The target is a DUF3892 domain-containing protein: MAKWADYGISAVRYNAAHTHINRVRAHPDNGDTIGAAVEYERAVIVKAIKDGYSFITIVSSGGNWQKGQPVYIIKVNGVEYIKTVDNGKEQDNLENLPEF

The starting antibody Fv, numbered sequentially along its heavy (HC) and light (LC) chains, is: VH: EVQLVESGGGLVQPGGSLRLSCAASGFTFSNFFMNWVRQAPGKGLEWVGEIEGRQNGYTTHYAESVKGRFTISRDDSKNSLYLQMNSLKTEDTAVYYCARLGKIASYLEGYPEVESPWGQGTTVTVSS VL: DIVMTQTPLSLSVTPGQPASISCKSSQSLLNEFGTQRLNWVLQKPGQSPQRLIYEASNRDSGVPDRFSGSGSGTDFTLKISRVEAEDVGVYYCMQDLDLPTFGQGTKLEIK

Co-folded model of the target and the binder:
């Protein structure tokens, strides 16, 4: 089974203003399996994407993981954000992932 | 099987232009940074430039020796990487490789063993 | 650009003897996560390059344990404890702290 990405993000923690990600839960995508979650700070995810690693959101449904959306680094007014969609807003946005 | 196959090399006069292509297969092309690396006859490897993946907005970067003269582009729908070379100089004579220069992210758990495939190369000769 | 300087540029080694290649960078290759962004790459005759060592000291999968990398900051060394005929080729150090750059290469030949 082909990998969806190098890693899947299953949950996110935002700052109080909900404009900036503090931490995520990310899993290695082993192709046939989704590995165990590890919590990472935002800076680690940004570094990994800049190093050429791909990230996708993943959602648990019916006891299985489901493919979500690719995670991008998008600049808005010269500032880098982590987003699944280029919406022009000055904020991080991983859609409706569970928060922890 | 991961494959990279370069084409478009040939003989060109100084000041001329040439466009190289690289056909990729066996992996999700849009996810990966792609690189051009060249090797002049009897010389070492020289990084030429890169184009980032879809998740990074397709940003390009170039070695100073080619900046302003070479342009890297990609067409993810065709799994293809391109190198447009303008204002060619005799010192641009080389075998040109397309490659994934995988960067190991050991700071992540379960980091994948990143394959670093290279093509066979295509020869560009810049000569009067 | 980060300049990578290799010494020696060529080696002629009797089979079974050790070999050592030095690589010096124009600035520290240590990144913010504590890894040394130095790779060793081998180009065997007639073949495309292949990575041997990443992060200065970690062998890639399938690389024999007679290859070892060491060093930090600006000074790095690749050692082959017992050179074999299959080890012939050109060895490059390459940094990936910033935009990649290669050393000049060290040609290894069997005496």

All structures and binding outcomes here are computed, not measured.

Here HC Lys103→Arg/Glu109→Ile/Pro112→Val sharply lowers predicted binding. In the parent sequence, these CDR-H3 residues all touch the target: Lys103 forms a salt bridge with target Asp51, the Glu109 backbone hydrogen-bonds to target Tyr7 and Tyr40, and Pro112 rests on target Tyr7 and Tyr53. Losing proline's rigidity may loosen the loop, but the mutant cannot be placed reliably enough to tell.

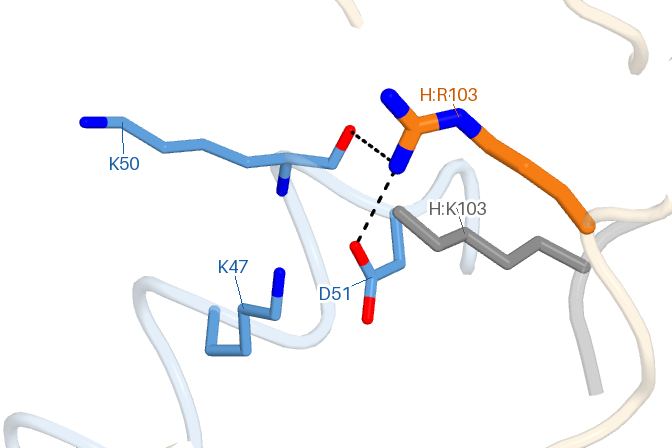
HC Lys103→Arg, with the old side chain gray, the new one orange, and target Lys47, Lys50 and Asp51 blue. Throughout, dashed lines are the polar contacts of just the one model drawn; the text follows the consensus of the predictions, so the two can differ.

For the HC Phe33→Met/Leu108→Tyr mutant, modelled binding deteriorates greatly. HC Phe33 originally lies against target Lys50 and Gly52, while HC Leu108 fits among target Tyr7, Tyr40 and Ala48. The new contacts are uncertain, but methionine lacks a flat ring, and tyrosine may be too large for the leucine site.

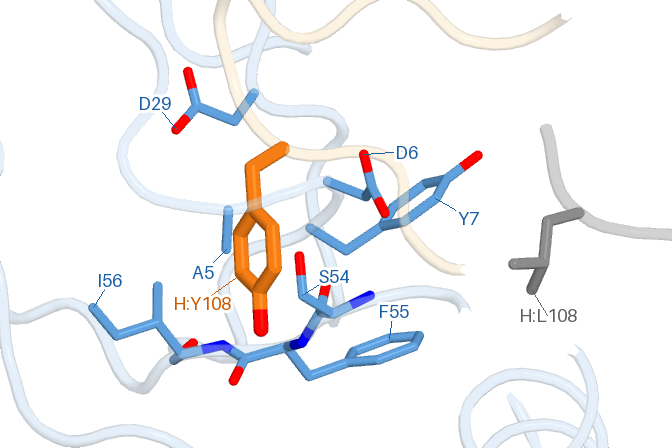
HC Leu108→Tyr, overlaid on the parent's pose, with target residues including Asp6, Tyr7 and Phe55.

The HC Ala105→Trp/Leu108→Lys mutant is predicted to bind far less strongly than the parent sequence. HC Ala105 normally sits against target Tyr53 and hydrogen-bonds to it through the backbone. Tryptophan could crowd that approach, and lysine would bring charge into the nonpolar surroundings of HC Leu108, though no dependable structure confirms either idea.

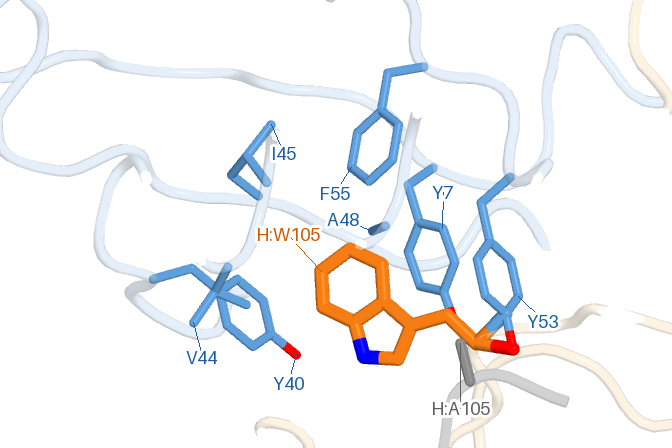
HC Ala105→Trp, with target residues including Tyr7, Ala48 and Tyr53.

Following HC Leu108→Phe/Glu109→Ala/Pro112→Val, binding is expected to be much weaker. The original residues all meet target Tyr7, and HC Glu109 also leans on target Val38. The mutant's placement is unresolved; changed bulk and flexibility may distort this stretch of loop.

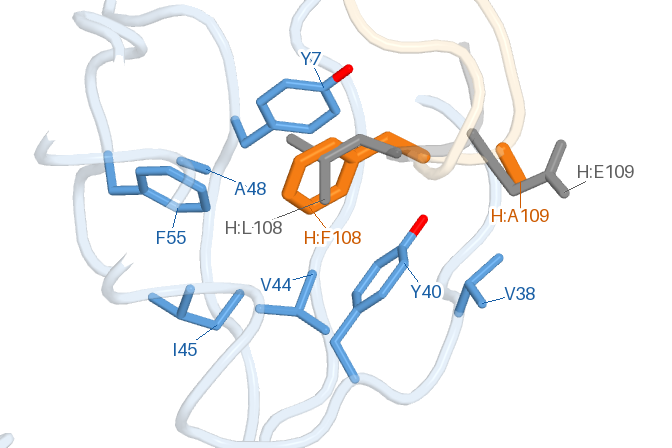
HC Leu108→Phe/Glu109→Ala, with target residues including Tyr7, Val38 and Tyr40.

HC Lys103→Arg/Tyr107→Phe within CDR-H3 strongly disfavors predicted binding. HC Tyr107 lies along target helix residues Val44, Lys47 and Ala48, hydrogen-bonding to the helix backbone and to target Asp51, the partner of HC Lys103. Removing the hydroxyl while reshaping the positive side chain could undo this network, although the new arrangement is uncertain.

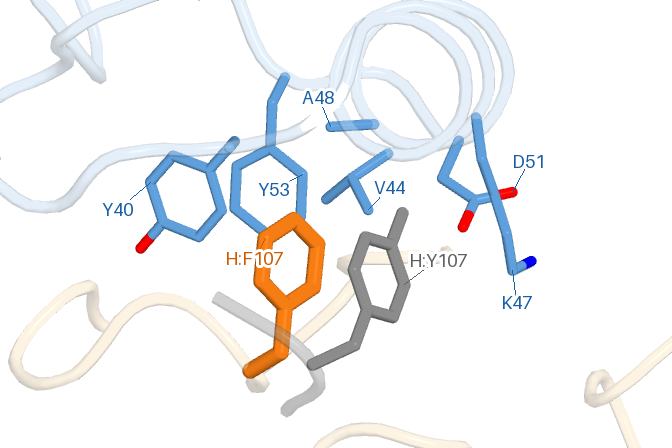
HC Tyr107→Phe, with target residues including Lys47, Ala48 and Asp51.

Here HC Tyr107→Val with LC Asn31→Gln/Phe33→Asp greatly lowers computed binding. HC Tyr107 and LC Phe33 both cover target Val44 and Lys47 in the parent sequence, while LC Asn31 only grazes that lysine. No clear binding mode emerges, perhaps because the helix loses its aromatic cover along with the tyrosine's hydrogen bonds.

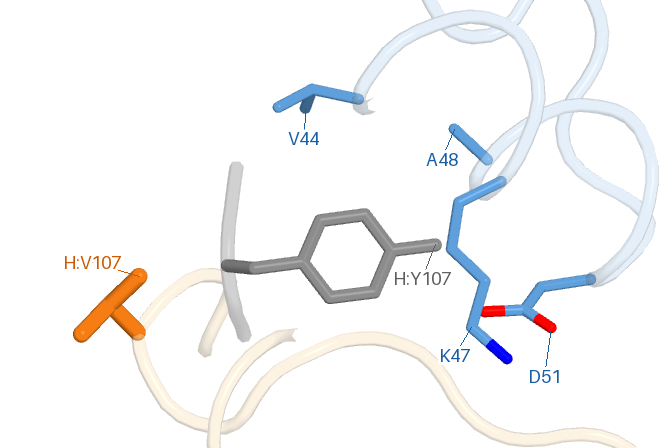
HC Tyr107→Val, overlaid on the parent's pose, with target Val44, Lys47, Ala48 and Asp51.

For the mutant combining HC Gln55→Tyr/Val114→Lys with LC Asn31→Asp, predicted binding improves. HC Tyr55 rests on target Ser54, Pro70 and Tyr72, although the glutamine's backbone hydrogen bond to target Ile73 is absent and HC Arg54 stops packing against target Tyr72. HC Lys114 keeps valine's contact with target Tyr53, adding a salt bridge to target Asp6 and a hydrogen bond to the target Gly52 backbone. LC Asp31 forms a salt bridge with target Lys47. Ring packing and matched charges may both contribute, and this mutant becomes the parent sequence.

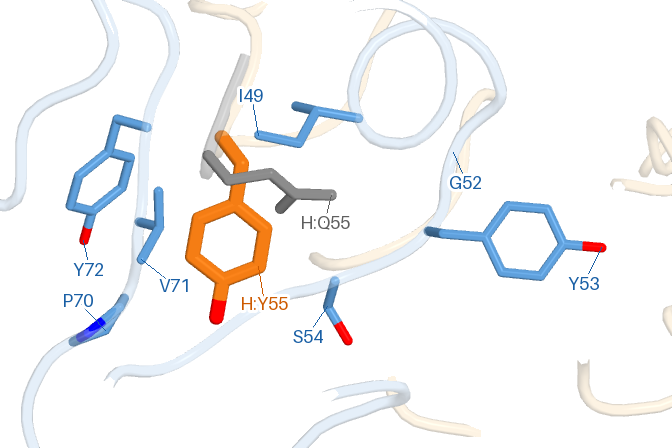
HC Gln55→Tyr, with target residues including Ser54, Pro70 and Tyr72.

The HC Ala105→Pro/Tyr107→Phe mutant appears, in the model, to bind far less strongly than the new parent sequence. Proline lacks an amide hydrogen and restricts the backbone, which could disturb the bond to target Tyr53. Phenylalanine has no hydroxyl for target Asp51. Without a trustworthy structure, both explanations remain tentative.

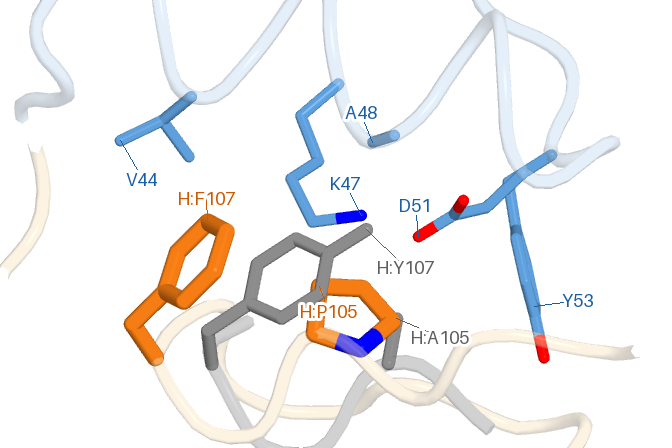
HC Ala105→Pro/Tyr107→Phe, with target residues including Ala48, Asp51 and Tyr53.

Following HC Phe33→Ile/Gly110→Trp with LC Phe33→Trp, the target is expected to be bound less well. HC residue 33 shifts from target Gly52 to Asp51, HC Trp110 adds contact with target Pro28, and LC Trp33 covers the same helix residues as before. Elsewhere, hydrogen bonds from HC Asn56, Lys103 and Glu109 to target Ile49, Tyr53 and Tyr7, respectively, disappear. Those losses may outweigh the added packing.

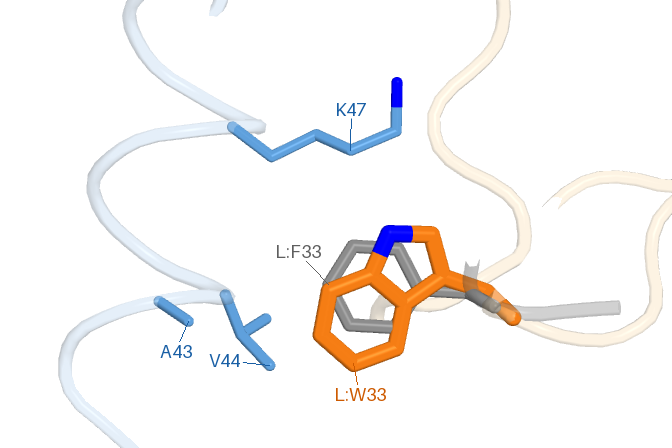
LC Phe33→Trp, with target Ala43, Val44 and Lys47.

HC Glu52→Lys/Glu113→Val favors predicted binding, and both substitutions are carried forward. Neither glutamate touches the target consistently, nor does the valine, and the lysine only brushes target Lys50. HC Phe33 gains packing with target Asp51 and HC Asn56 with target Ile49, but HC Pro112 loses target Asp6 and Tyr7, and HC Lys103 nears the like-charged target Lys47. These mixed changes do not clearly explain the gain.

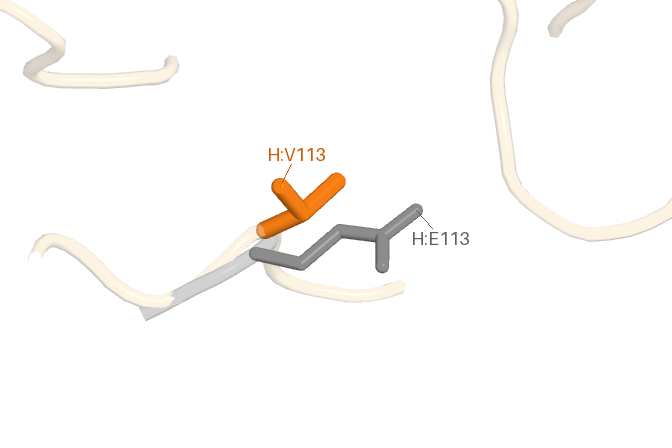
HC Glu113→Val, with no target residue near enough to draw.

Here HC Asn56→Tyr/Tyr107→Phe with LC Asp31→Glu sharply lowers modelled binding. Each substitution alters a polar link: HC Asn56 to the target Ile49 backbone, HC Tyr107 to target Asp51, and LC Asp31 to target Lys47. Glutamate keeps the charge but changes its reach. The mutant's position is too uncertain to show which links survive.

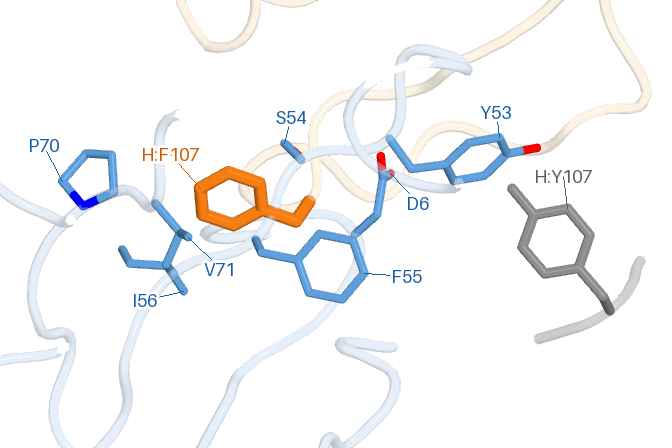
HC Tyr107→Phe, overlaid on the parent's pose, with target residues including Tyr53, Ser54 and Phe55.

For the HC Tyr55→Trp/Gly110→Val mutant, computed binding deteriorates greatly. In the parent sequence, HC Tyr55 now combines ring packing with a backbone hydrogen bond to target Ile73, and the HC Gly110 backbone bonds to target Tyr7. A larger ring may fit poorly, or valine may resist a turn that glycine allows; the model settles neither question.

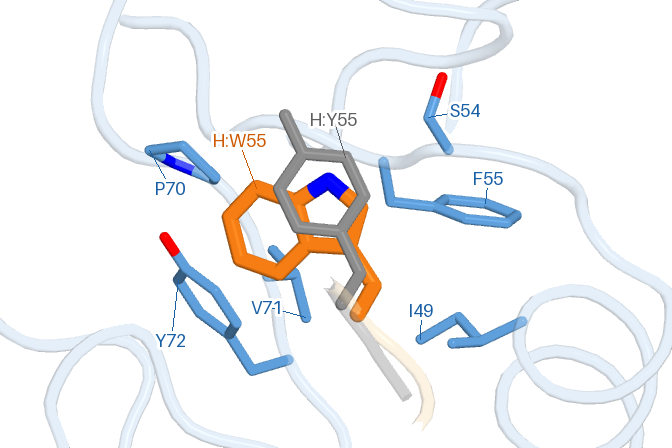
HC Tyr55→Trp, overlaid on the parent's pose, with target residues including Ser54, Pro70 and Tyr72.

The mutant pairing HC Gly102→Val with LC Phe33→Gln is predicted to bind more strongly, and becomes the parent sequence. LC Gln33 retains contact with target Lys47 but gives up target Ala43 and Val44. HC residue 102 has no lasting target contact in either form. HC Lys103 is no longer close to target Lys47, while HC Pro112 loses a backbone bond to target Tyr53. Reduced repulsion or a stiffer CDR-H3 might account for the gain.

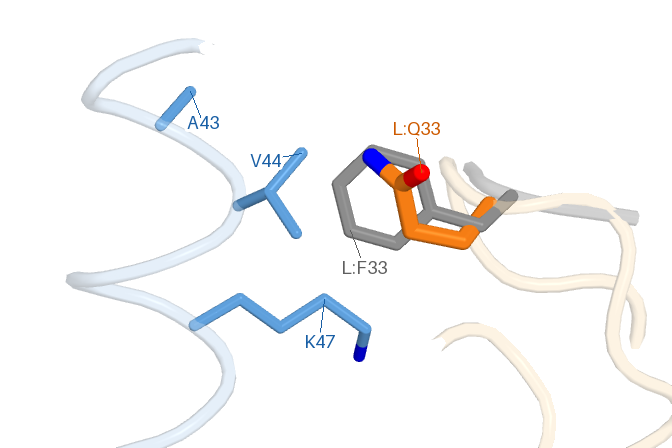
LC Phe33→Gln, with target Ala43, Val44 and Lys47.

Following HC Asn31→Tyr/Asn56→Asp/Lys103→Tyr, binding is expected to be much poorer. HC Asn31 hardly reaches the target, but tyrosine cannot replace the HC Lys103 salt bridge to target Asp51, and aspartate lacks the amide donor that HC Asn56 probably offers target Ile49. These are plausible costs, although the mutant's contacts are unresolved.

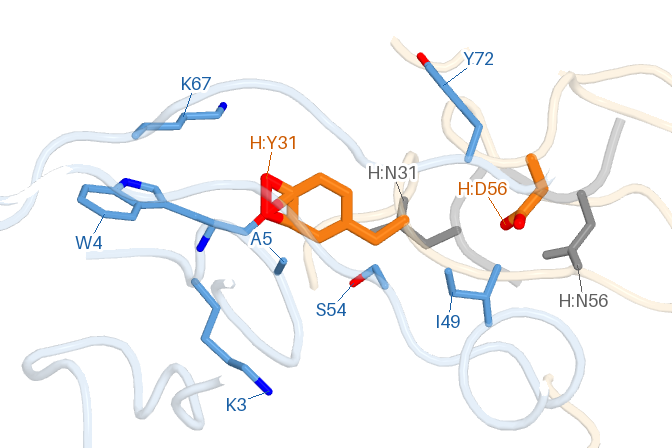
HC Asn31→Tyr/Asn56→Asp, with target residues including Ile49, Ser54 and Tyr72.

HC Tyr107→Phe/Gly110→Tyr within CDR-H3 heavily disfavors modelled binding. The hydroxyl facing target Asp51 is again removed, and a large ring replaces a glycine that now just skims target Tyr7 and Pro28. Either substitution could explain why no convincing complex is found.

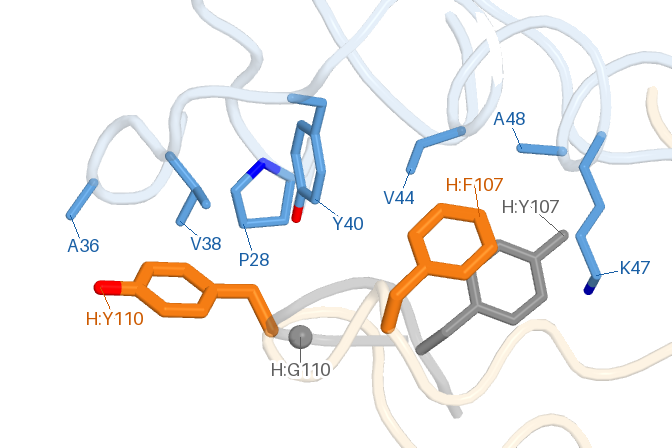
HC Tyr107→Phe/Gly110→Tyr, with target residues including Pro28, Val44 and Ala48.

Here HC Arg54→Gly with LC Asp31→Gln greatly lowers predicted binding. Neutral glutamine cannot preserve the salt bridge to target Lys47. HC Arg54 makes only glancing contact with target Pro70 and Tyr72, but glycine might loosen CDR-H2. The resulting geometry is uncertain.

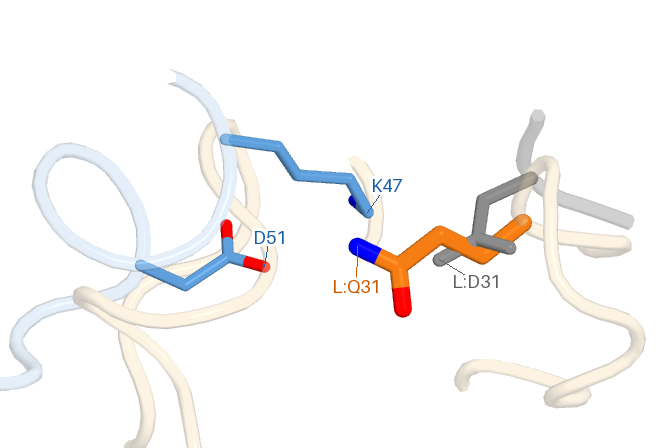
LC Asp31→Gln, overlaid on the parent's pose, with target Lys47 and Asp51.

For the mutant combining HC Arg54→Lys/Tyr107→Phe with LC Gln33→Asp, computed binding deteriorates sharply. HC Phe107 still touches target Val44 and Ala48 but lacks the tyrosine's hydrogen bonds, and HC Leu108 loses target Ala48. HC Lys54 gains packing on target Tyr72. LC Asp33 forms a salt bridge with target Lys47 yet sits near target Asp51, while LC Arg37 approaches that same lysine. Lost hydrogen bonds and like-charge repulsion probably outweigh the additions.

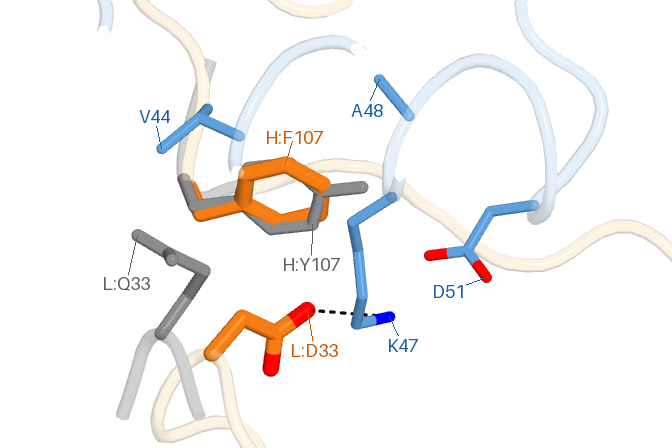
HC Tyr107→Phe and LC Gln33→Asp, with target Val44, Lys47, Ala48 and Asp51.

The HC Phe33→Ser/Ile104→Val mutant is predicted to bind less strongly than the parent sequence. Serine loses the ring's contact with target Lys50, Asp51 and Gly52, while HC residue 104 remains at the fringe of target Tyr53. A new hydrogen bond from HC Lys52 to the target Lys50 backbone apparently does not compensate.

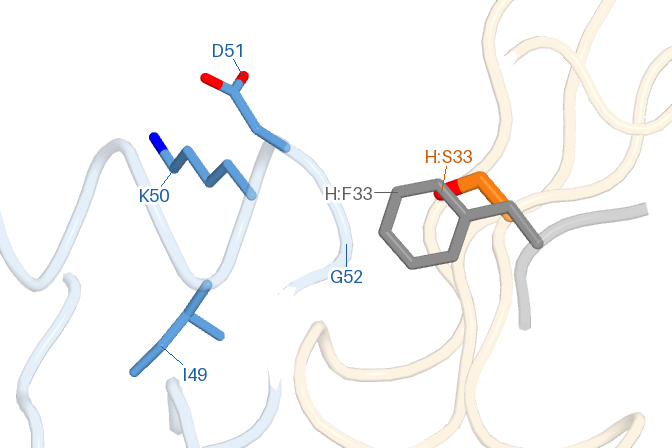
HC Phe33→Ser, with target Ile49, Lys50, Asp51 and Gly52.

The best design carries HC Glu52→Lys/Gln55→Tyr/Gly102→Val/Glu113→Val/Val114→Lys and LC Asn31→Asp/Phe33→Gln. It has a confidently modelled interface and far better predicted binding than the start: VH: EVQLVESGGGLVQPGGSLRLSCAASGFTFSNFFMNWVRQAPGKGLEWVGEIKGRYNGYTTHYAESVKGRFTISRDDSKNSLYLQMNSLKTEDTAVYYCARLVKIASYLEGYPVKESPWGQGTTVTVSS VL: DIVMTQTPLSLSVTPGQPASISCKSSQSLLDEQGTQRLNWVLQKPGQSPQRLIYEASNRDSGVPDRFSGSGSGTDFTLKISRVEAEDVGVYYCMQDLDLPTFGQGTKLEIK

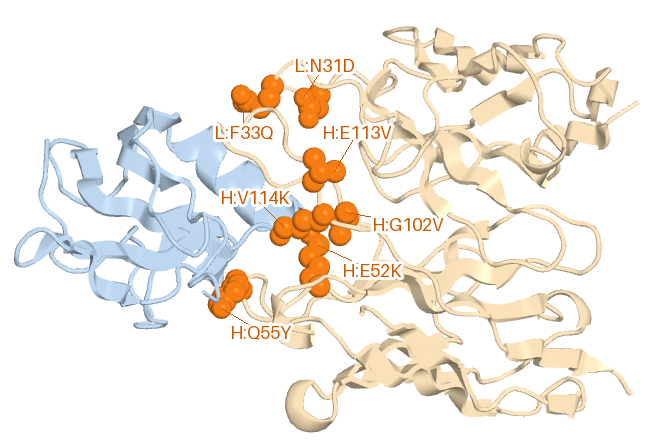
The whole final complex, with the target pale blue, the binder pale orange, and side chains differing from the start as orange spheres.

The predictions favor an interface carried by CDR-H3. HC Tyr107 offers the target helix both a ring and a hydroxyl, HC Leu108 fits beside target Tyr7 and Tyr40, and compact HC Ala105 and Pro112 meet target Tyr53. The HC Glu109 and Tyr111 backbones hydrogen-bond to target Tyr7.

Around this core, the favored design matches charges: HC Lys103 with target Asp51, HC Lys114 with target Asp6, and LC Asp31 with target Lys47, beside a neutral LC Gln33. Aromatic HC Phe33 and Tyr55 cover the surfaces around target Gly52 and Tyr72, respectively, and HC Asn56 offers an amide to the target Ile49 backbone.

The predictions argue against removing the HC Tyr107 hydroxyl or the HC Phe33 ring, enlarging HC positions 105, 108 or 110, breaking the salt bridges, or placing an acid beside target Asp51. Because every mutant combines substitutions, each of these preferences remains an inference.